Editing a nanobody against acylphosphatase

The nanobody covers a stretch of strand and loop on its target, acylphosphatase, along with part of a nearby helix. All structures and outcomes here are computed predictions, untested by experiment.

The target sequence is: MGIPDIRMLISVEFEVFGHVQGCYFTKYTRDLCTKAGIKGWVKNSKQGTIIGKIQGPKEEVNRMIDWLSKEGSPGCQIEKCILQNTTTLNRLDYKDFAIRF

The starting binder is: EVQLVESGGGVVQPGRSLRLSCAASGFTLRSYNMHWVRQAPGKGLEWIGNIDRFGDADYNPSLKSLVTISRDDSTNTLYLQMNSLRAEDTAIYYCARAKLVITRYGPHDEFDYWGKGTLVTVSS

Backbone model:
């Protein structure tokens, strides 16, 4: 019997702080996650941050975390990215990746 | 409603071992990096070590041969095993929950909840 070698699914909640709204951050997040097969959601918060939840294979989620924390959309300035509620999953909780309001 | 409650402290003779517990409620312990920190009377905080979300532990180099951090996910409880206790290990011992924060200086843990602590007194 073979267990898939490292395709552990994880779920992570994130919040991105800085000058991050008004620069298409949520659109870039959706497009990148959709391309990578990552499911979940992202939105602009009332506090001026970007918040969301990403779920997928650990390597893809970690790559997305690098983008969320280091690069972001063109013209943004990221001050910090907080990650919490990291869990392992047996199955994804979402069918797609969506921008929420 | 997040709570961390340490227990297992007390008076213990030098050279003995002691295991401290930290019962967590209001969150799933394995979803966060968890830390043990101590404070000797009149001193600042000293980091003991952590256990990450994947079960890997890391320790203060000065203490690593004397301590072991573990957790039991089924009881949502964090443990600190201390061996060969010395008078200098007398302190209030705290468990703490951390969020992972990534800045331009890299990743670091930021403590968001602390227990009230449990006193360990090492005395003959």
């Amino acid at each position: 019997m073979g267990i898939p070698d490292i395709r552990m699914l994880i779920s992570v909640e994130f919040e991105v702080f800085g000058h991050v709204q008004g620069c298409y951050f949520t659109k870039y997040t959706r497009d990148l996650c959709t391309k990578a097969g990552i499911k979940g959601w992202v939105k602009n918060s009332k506090q001026g941050t970007i918040i969301g939840k990403i779920q997928g294979p650990k390597e893809e989620v970690n790559r997305m975390i690098d983008w969320l924390s280091k690069e972001g959309s063109p013209g943004c300035q990221i001050e910090k990215c907080i990650l919490q509620n990291t869990t392992t999953l047996n199955r994804l909780d979402y069918k797609d990746f969506a921008i929420r309001f | 409603e997040v709570q961390l409650v340490e227990s297992g402290g007390g008076v213990v003779q030098p050279g003995r071992s002691l295991r401290l517990s930290c019962a967590a409620s209001g969150f799933t312990l394995r979803s966060y990096n968890m830390h043990w920190v101590r404070q000797a009377p009149g001193k600042g905080l000293e980091w003991i070590g952590n256990i990450d979300r994947f079960g890997d532990a890391d320790y203060n180099p000065s203490l690593k041969s004397l301590v072991t951090i573990s957790r039991d996910d089924s009881t949502n409880t964090l443990y600190l095993q201390m061996n060969s206790l010395r008078a200098e290990d007398t302190a209030i011992y705290y468990c703490a929950r951390a969020k992972l924060v990534i800045t331009r200086y890299g990743p670091h843990d930021e403590f968001d909840y602390w227990g009230k602590g449990t006193l360990v007194t090492v005395s003959s």

Numbering runs sequentially along each chain, without an antibody scheme. Edits are always in the binder, and each mutant is made from and compared with the template, the best design so far.

Do R to Y at position 53 and L to K at position 100 improve recognition of the target? Yes, predicted recognition improves. In CDR2, Y53 rests on target T86 as arginine did. In CDR3, K100 keeps the backbone hydrogen bond to target L83 and now also packs against it, while binder F54 gains contact with target M8. Neither edit can be credited alone, and both enter the template.

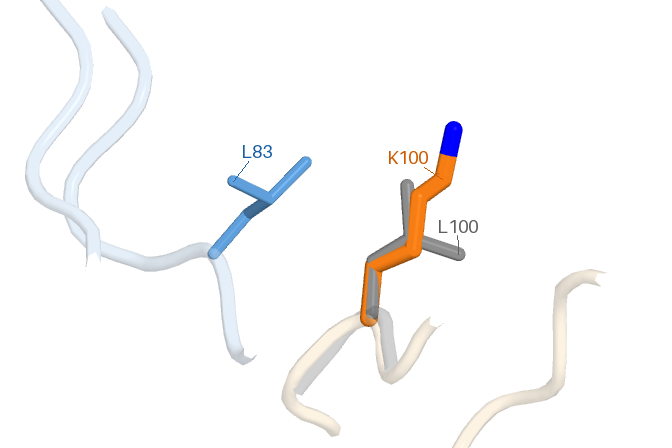
L to K at position 100 beside target L83, with the old side chain gray, the new one orange and the target blue. Each close-up shows one of several predicted models, with close polar atoms joined by dashes; the text counts only contacts that most of the models share.

Does Y to P at position 53 strengthen the binder's hold? Yes, modelled binding strengthens. Proline still touches target T86, and neighbouring binder F54 now also reaches target I10, T86 and T88. Proline's rigidity may shape CDR2 so that the aromatic ring sits better. The edit is kept.

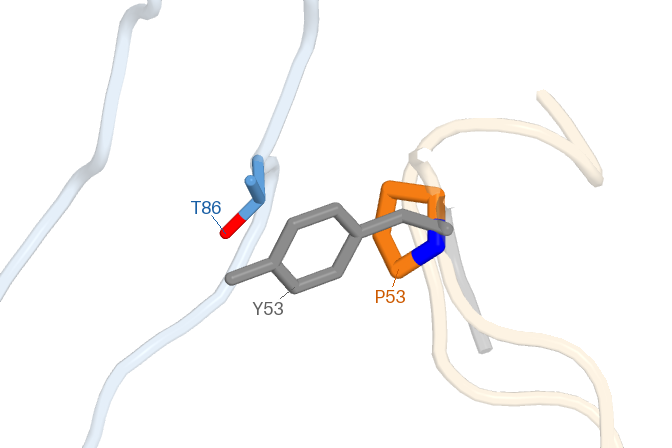
Y to P at position 53, beside target T86.

Is affinity gained or lost with S to H at position 31, V to I at position 101 and I to T at position 102? Much predicted affinity is lost. In the template, S31 meets target N85 and T86, V101 meets target K80 and I82, and I102 meets target S69 and C81. The mutant cannot be placed reliably, so its contacts offer no explanation.

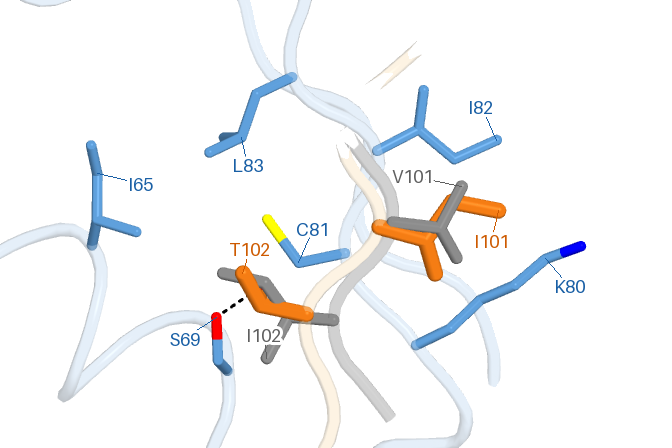
I to T at position 102 and V to I at position 101, near target S69, K80, C81 and I82.

Do S to Y at position 31 and Y to Q at position 32 improve affinity? No, predicted affinity drops. In CDR1, Y31 reaches target T87 but loses the backbone hydrogen bond to target T86. Q32 still hydrogen-bonds to target N85 but lacks the ring's packing against target Q84 and N85. Either loss could matter.

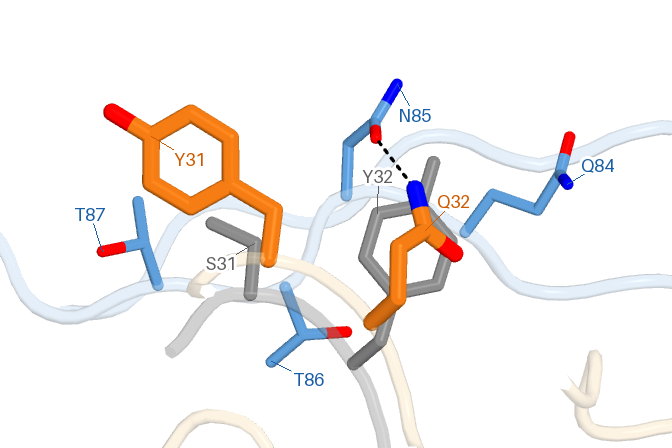
S to Y at position 31 and Y to Q at position 32, along target Q84 to T87.

Does K to L at position 99 make a stronger binder or a weaker one? A stronger one is predicted. This CDR3 residue gives up target Q84 and stays against target I82, a hydrophobic side chain that plausibly suits leucine better than charged lysine. L99 joins the template.

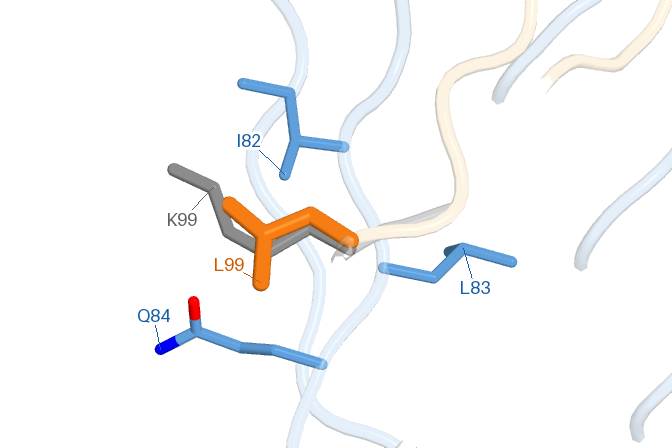
K to L at position 99, near target I82, L83 and Q84.

Do R to T at position 30 and S to L at position 31 improve recognition? No, predicted recognition worsens sharply. T30 only grazes target T86, and arginine's hydrogen bond to target T88 is gone. L31 adds contact with target T87, but binder Y32 no longer lies against target N85, which suggests that CDR1 is disturbed.

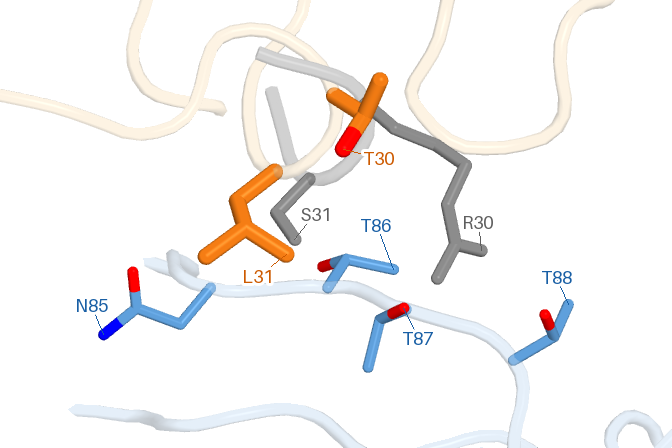
S to L at position 31 and R to T at position 30, along target N85 to T88.

Does Y to N at position 32 tighten the hold on the target? No, modelled binding weakens. Tyrosine covers target Q84 and N85, whereas the shorter asparagine hardly reaches N85. A new contact between binder I102 and target L83 apparently does not compensate.

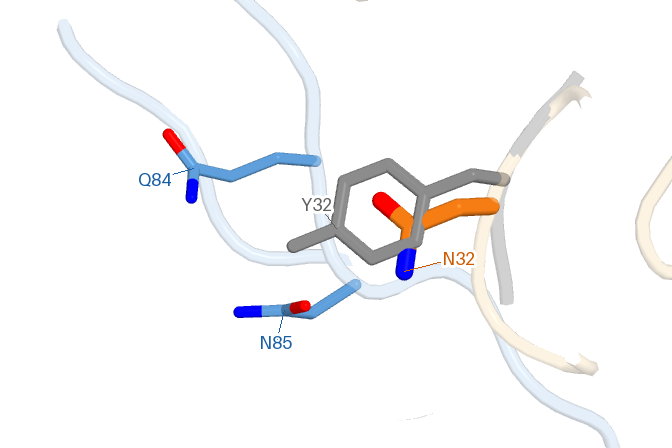
Y to N at position 32, beside target Q84 and N85.

Does affinity rise or fall with R to S at position 30, I to V at position 102 and H to Y at position 108? Predicted affinity rises. V102 keeps its contacts with target S69 and C81 and adds target L83, while binder T103 settles against target K80. S30 gives up the hydrogen bond to target T88, and position 108 has no lasting contact before or after. A better CDR3 fit is plausible, but no edit is isolated. All three are carried forward.

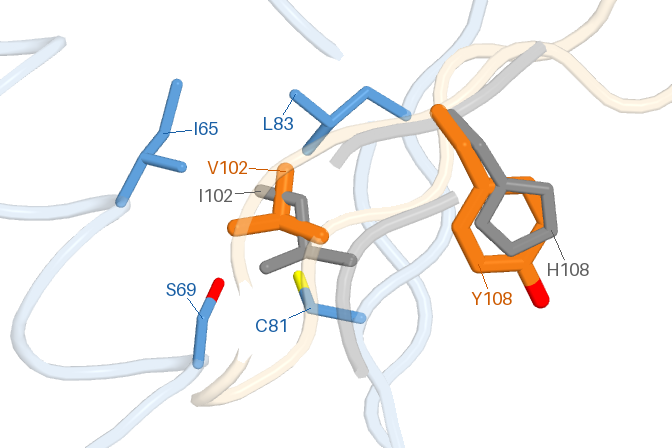
I to V at position 102 and H to Y at position 108, with target I65, S69, C81 and L83.

Does S to T at position 31 improve affinity? No, computed affinity drops. Threonine keeps serine's contacts and adds packing against target T86, so no lost contact explains this. Its branched side chain may fit awkwardly so near the target backbone.

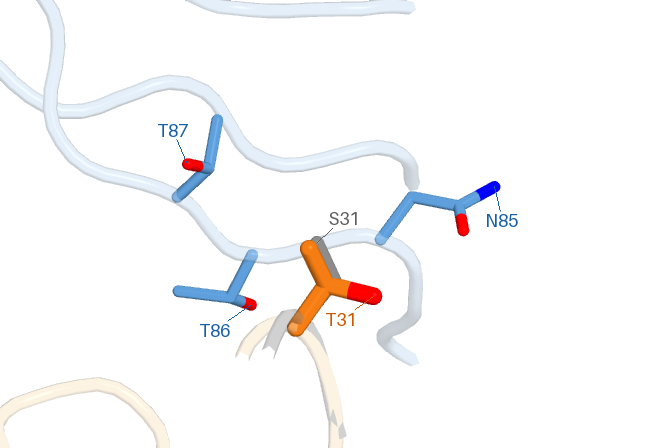
S to T at position 31, beside target N85, T86 and T87.

Is the binder stronger or weaker with S to Y at position 30, S to L at position 31 and V to Q at position 101? It is predicted to be far weaker. No dependable arrangement emerges for the mutant. Added bulk near target N85 and T86 could be responsible, as could a polar group where valine lay against target K80 and I82.

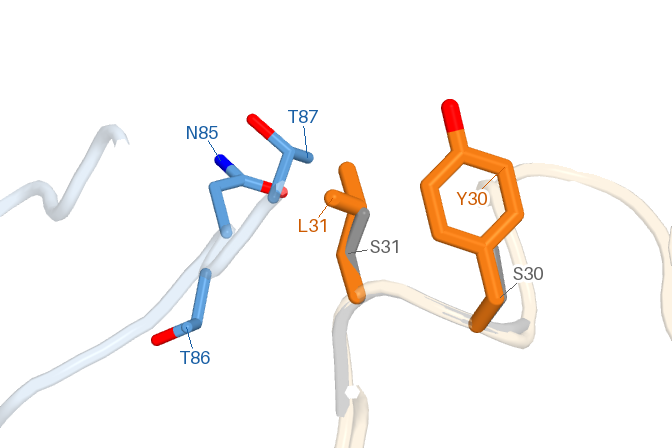
S to L at position 31 and S to Y at position 30, laid onto the template's pose near target N85 to T87.

Does V to S at position 102 improve recognition? No, predicted recognition is much worse. Serine keeps the backbone hydrogen bond to target C81 and forms one to target S69, but valine's packing against target S69 and L83 disappears. Nonpolar contact seems worth more here than the added hydrogen bond.

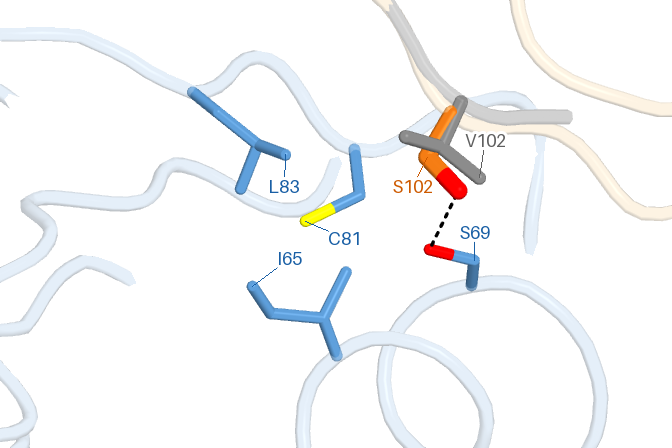
V to S at position 102, among target I65, S69, C81 and L83.

Do S to Y at position 31 and P to L at position 53 strengthen the hold? No, modelled binding weakens greatly. Both larger side chains reach target T87, but binder F54 loses contact with target T86. The extra bulk may shift the loops out of a better fit.

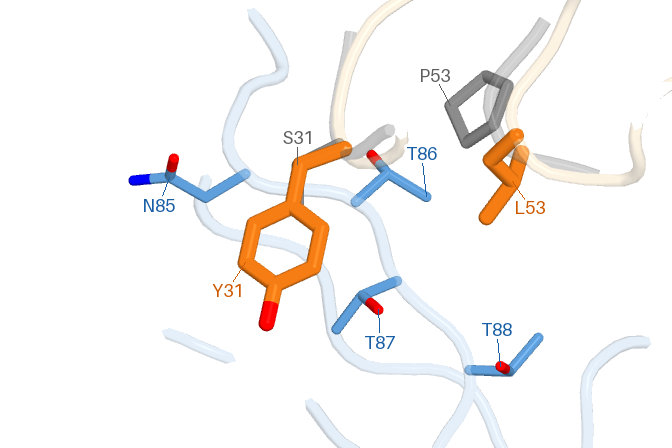
S to Y at position 31 and P to L at position 53, along target N85 to T88.

Does S to A at position 31 gain or lose affinity? Neither, as predicted affinity is about the same. Alanine preserves the packing against target N85 and the backbone hydrogen bond to target T86, so the hydroxyl appears dispensable. The template keeps serine.

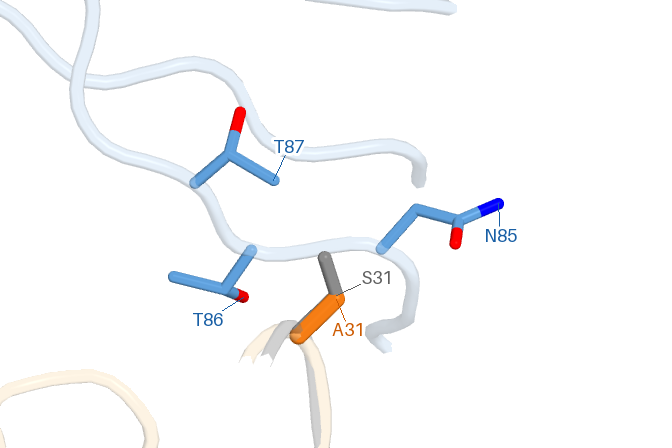
S to A at position 31, beside target N85, T86 and T87.

Do S to G at position 31, Y to F at position 32 and K to L at position 100 improve affinity? No, predicted affinity falls. G31 trades packing against target N85 for a backbone hydrogen bond, and F32 loses tyrosine's hydrogen bond to that residue. L100 meets target L83 as lysine does, so the visible changes lie in CDR1.

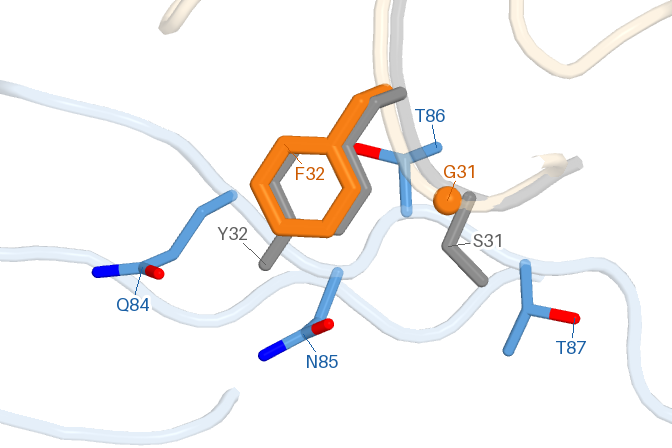
S to G at position 31 and Y to F at position 32, along target Q84 to T87.

Do P to N at position 53 and L to Y at position 99 give a stronger binder or a weaker one? A much weaker one is expected. N53 still touches target T86, and Y99 keeps target I82 while adding Q84. The contacts do not explain the drop, though losing proline's rigidity might contribute.

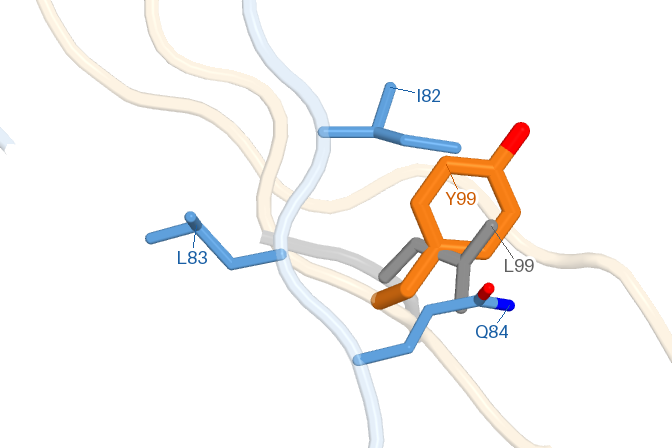
L to Y at position 99, near target I82, L83 and Q84.

Do S to G at position 31 and Y to F at position 32 improve recognition on their own? No, predicted recognition worsens. Around target N85, G31 again swaps packing for a backbone bond and F32 lacks its hydrogen bond. This pair is therefore costly even with binder K100 in place.

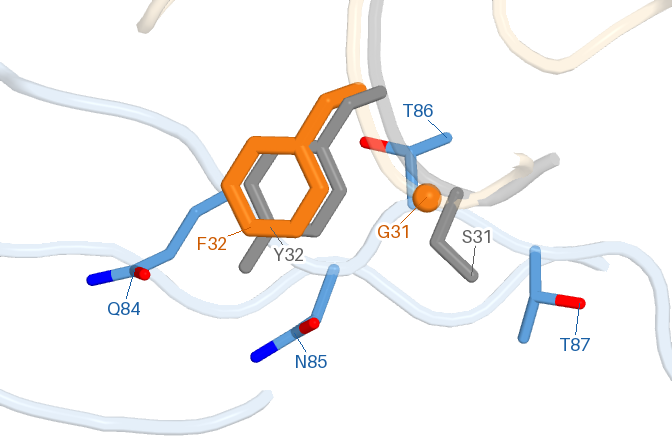
S to G at position 31 and Y to F at position 32, beside target Q84, N85, T86 and T87.

Does Y to F at position 32 alone strengthen the hold? No, modelled binding gets weaker. The ring still lies on target Q84 and N85, but without the hydroxyl it cannot hydrogen-bond to N85. This suggests that the hydroxyl matters, and it leaves the effect of glycine at position 31 unresolved.

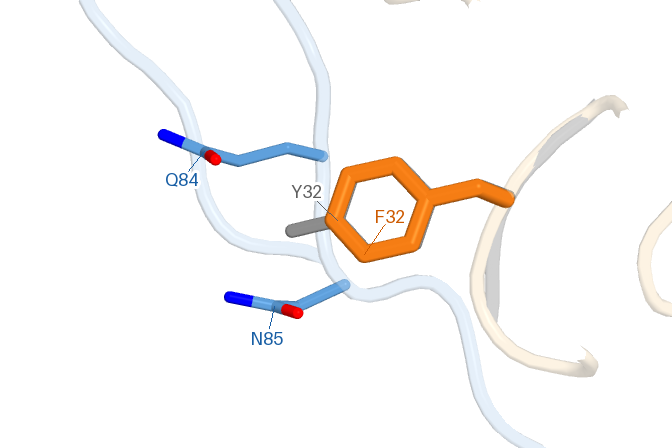
Y to F at position 32, beside target Q84 and N85.

Is affinity gained or lost with S to T at position 30, P to M at position 53 and V to W at position 102? A large loss is predicted. The mutant's placement is too uncertain to show contacts. Tryptophan may be too big for valine's place by target S69 and L83, but the other edits could also be responsible.

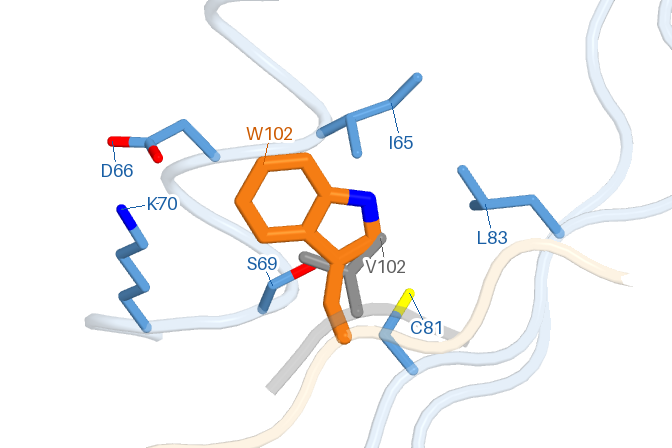
V to W at position 102, among target I65, S69, K70, C81 and L83.

Do S to Y at position 31 and V to Y at position 101 improve affinity? No, computed affinity drops steeply. Large rings replace small residues that lie against target N85 and against target K80 and I82. Crowding is only a guess, since the complex is not modelled reliably.

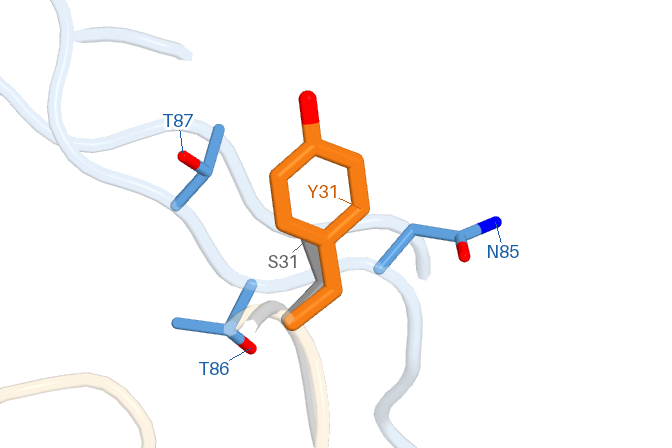
S to Y at position 31, beside target N85, T86 and T87.

The best design differs from the start by carrying S30, P53, L99, K100, V102 and Y108. It is predicted to bind far better, and its interface is modelled with confidence.

Its sequence is: EVQLVESGGGVVQPGRSLRLSCAASGFTLSSYNMHWVRQAPGKGLEWIGNIDPFGDADYNPSLKSLVTISRDDSTNTLYLQMNSLRAEDTAIYYCARALKVVTRYGPYDEFDYWGKGTLVTVSS

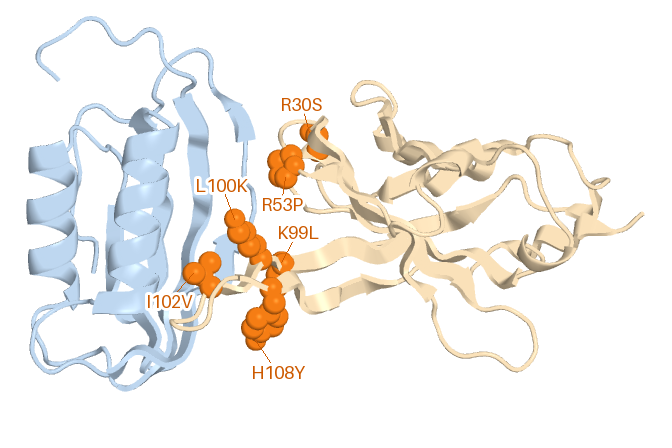
The whole final complex, with the target pale blue, the binder pale orange and side chains that differ from the start as orange spheres.

The predictions favor a binder that pairs its backbone with the target's, through binder positions 102, 100 and 31 against target C81, L83 and T86 respectively. In CDR3 they favor modest hydrophobic side chains, with leucine at 99 on target I82 and valine at 102 against target S69 and L83. Binder V101 and T103 cover target K80 and binder K100 lies along target L83, though none of these is tested alone.

In CDR1 the predictions favor a small residue at 31, serine or alanine, and tyrosine at 32, which offers target N85 both a ring and a hydroxyl. In CDR2 they favor proline at 53, beside an F54 that spreads over target M8, I10, K58, T86 and T88.

They disfavor serine at 102 and the loss of either the ring or the hydroxyl at 32. Every mutant with a residue larger than serine at 31 also fares worse, although only threonine is tried alone. On this surface, an extra contact or hydrogen bond does not by itself improve predicted binding.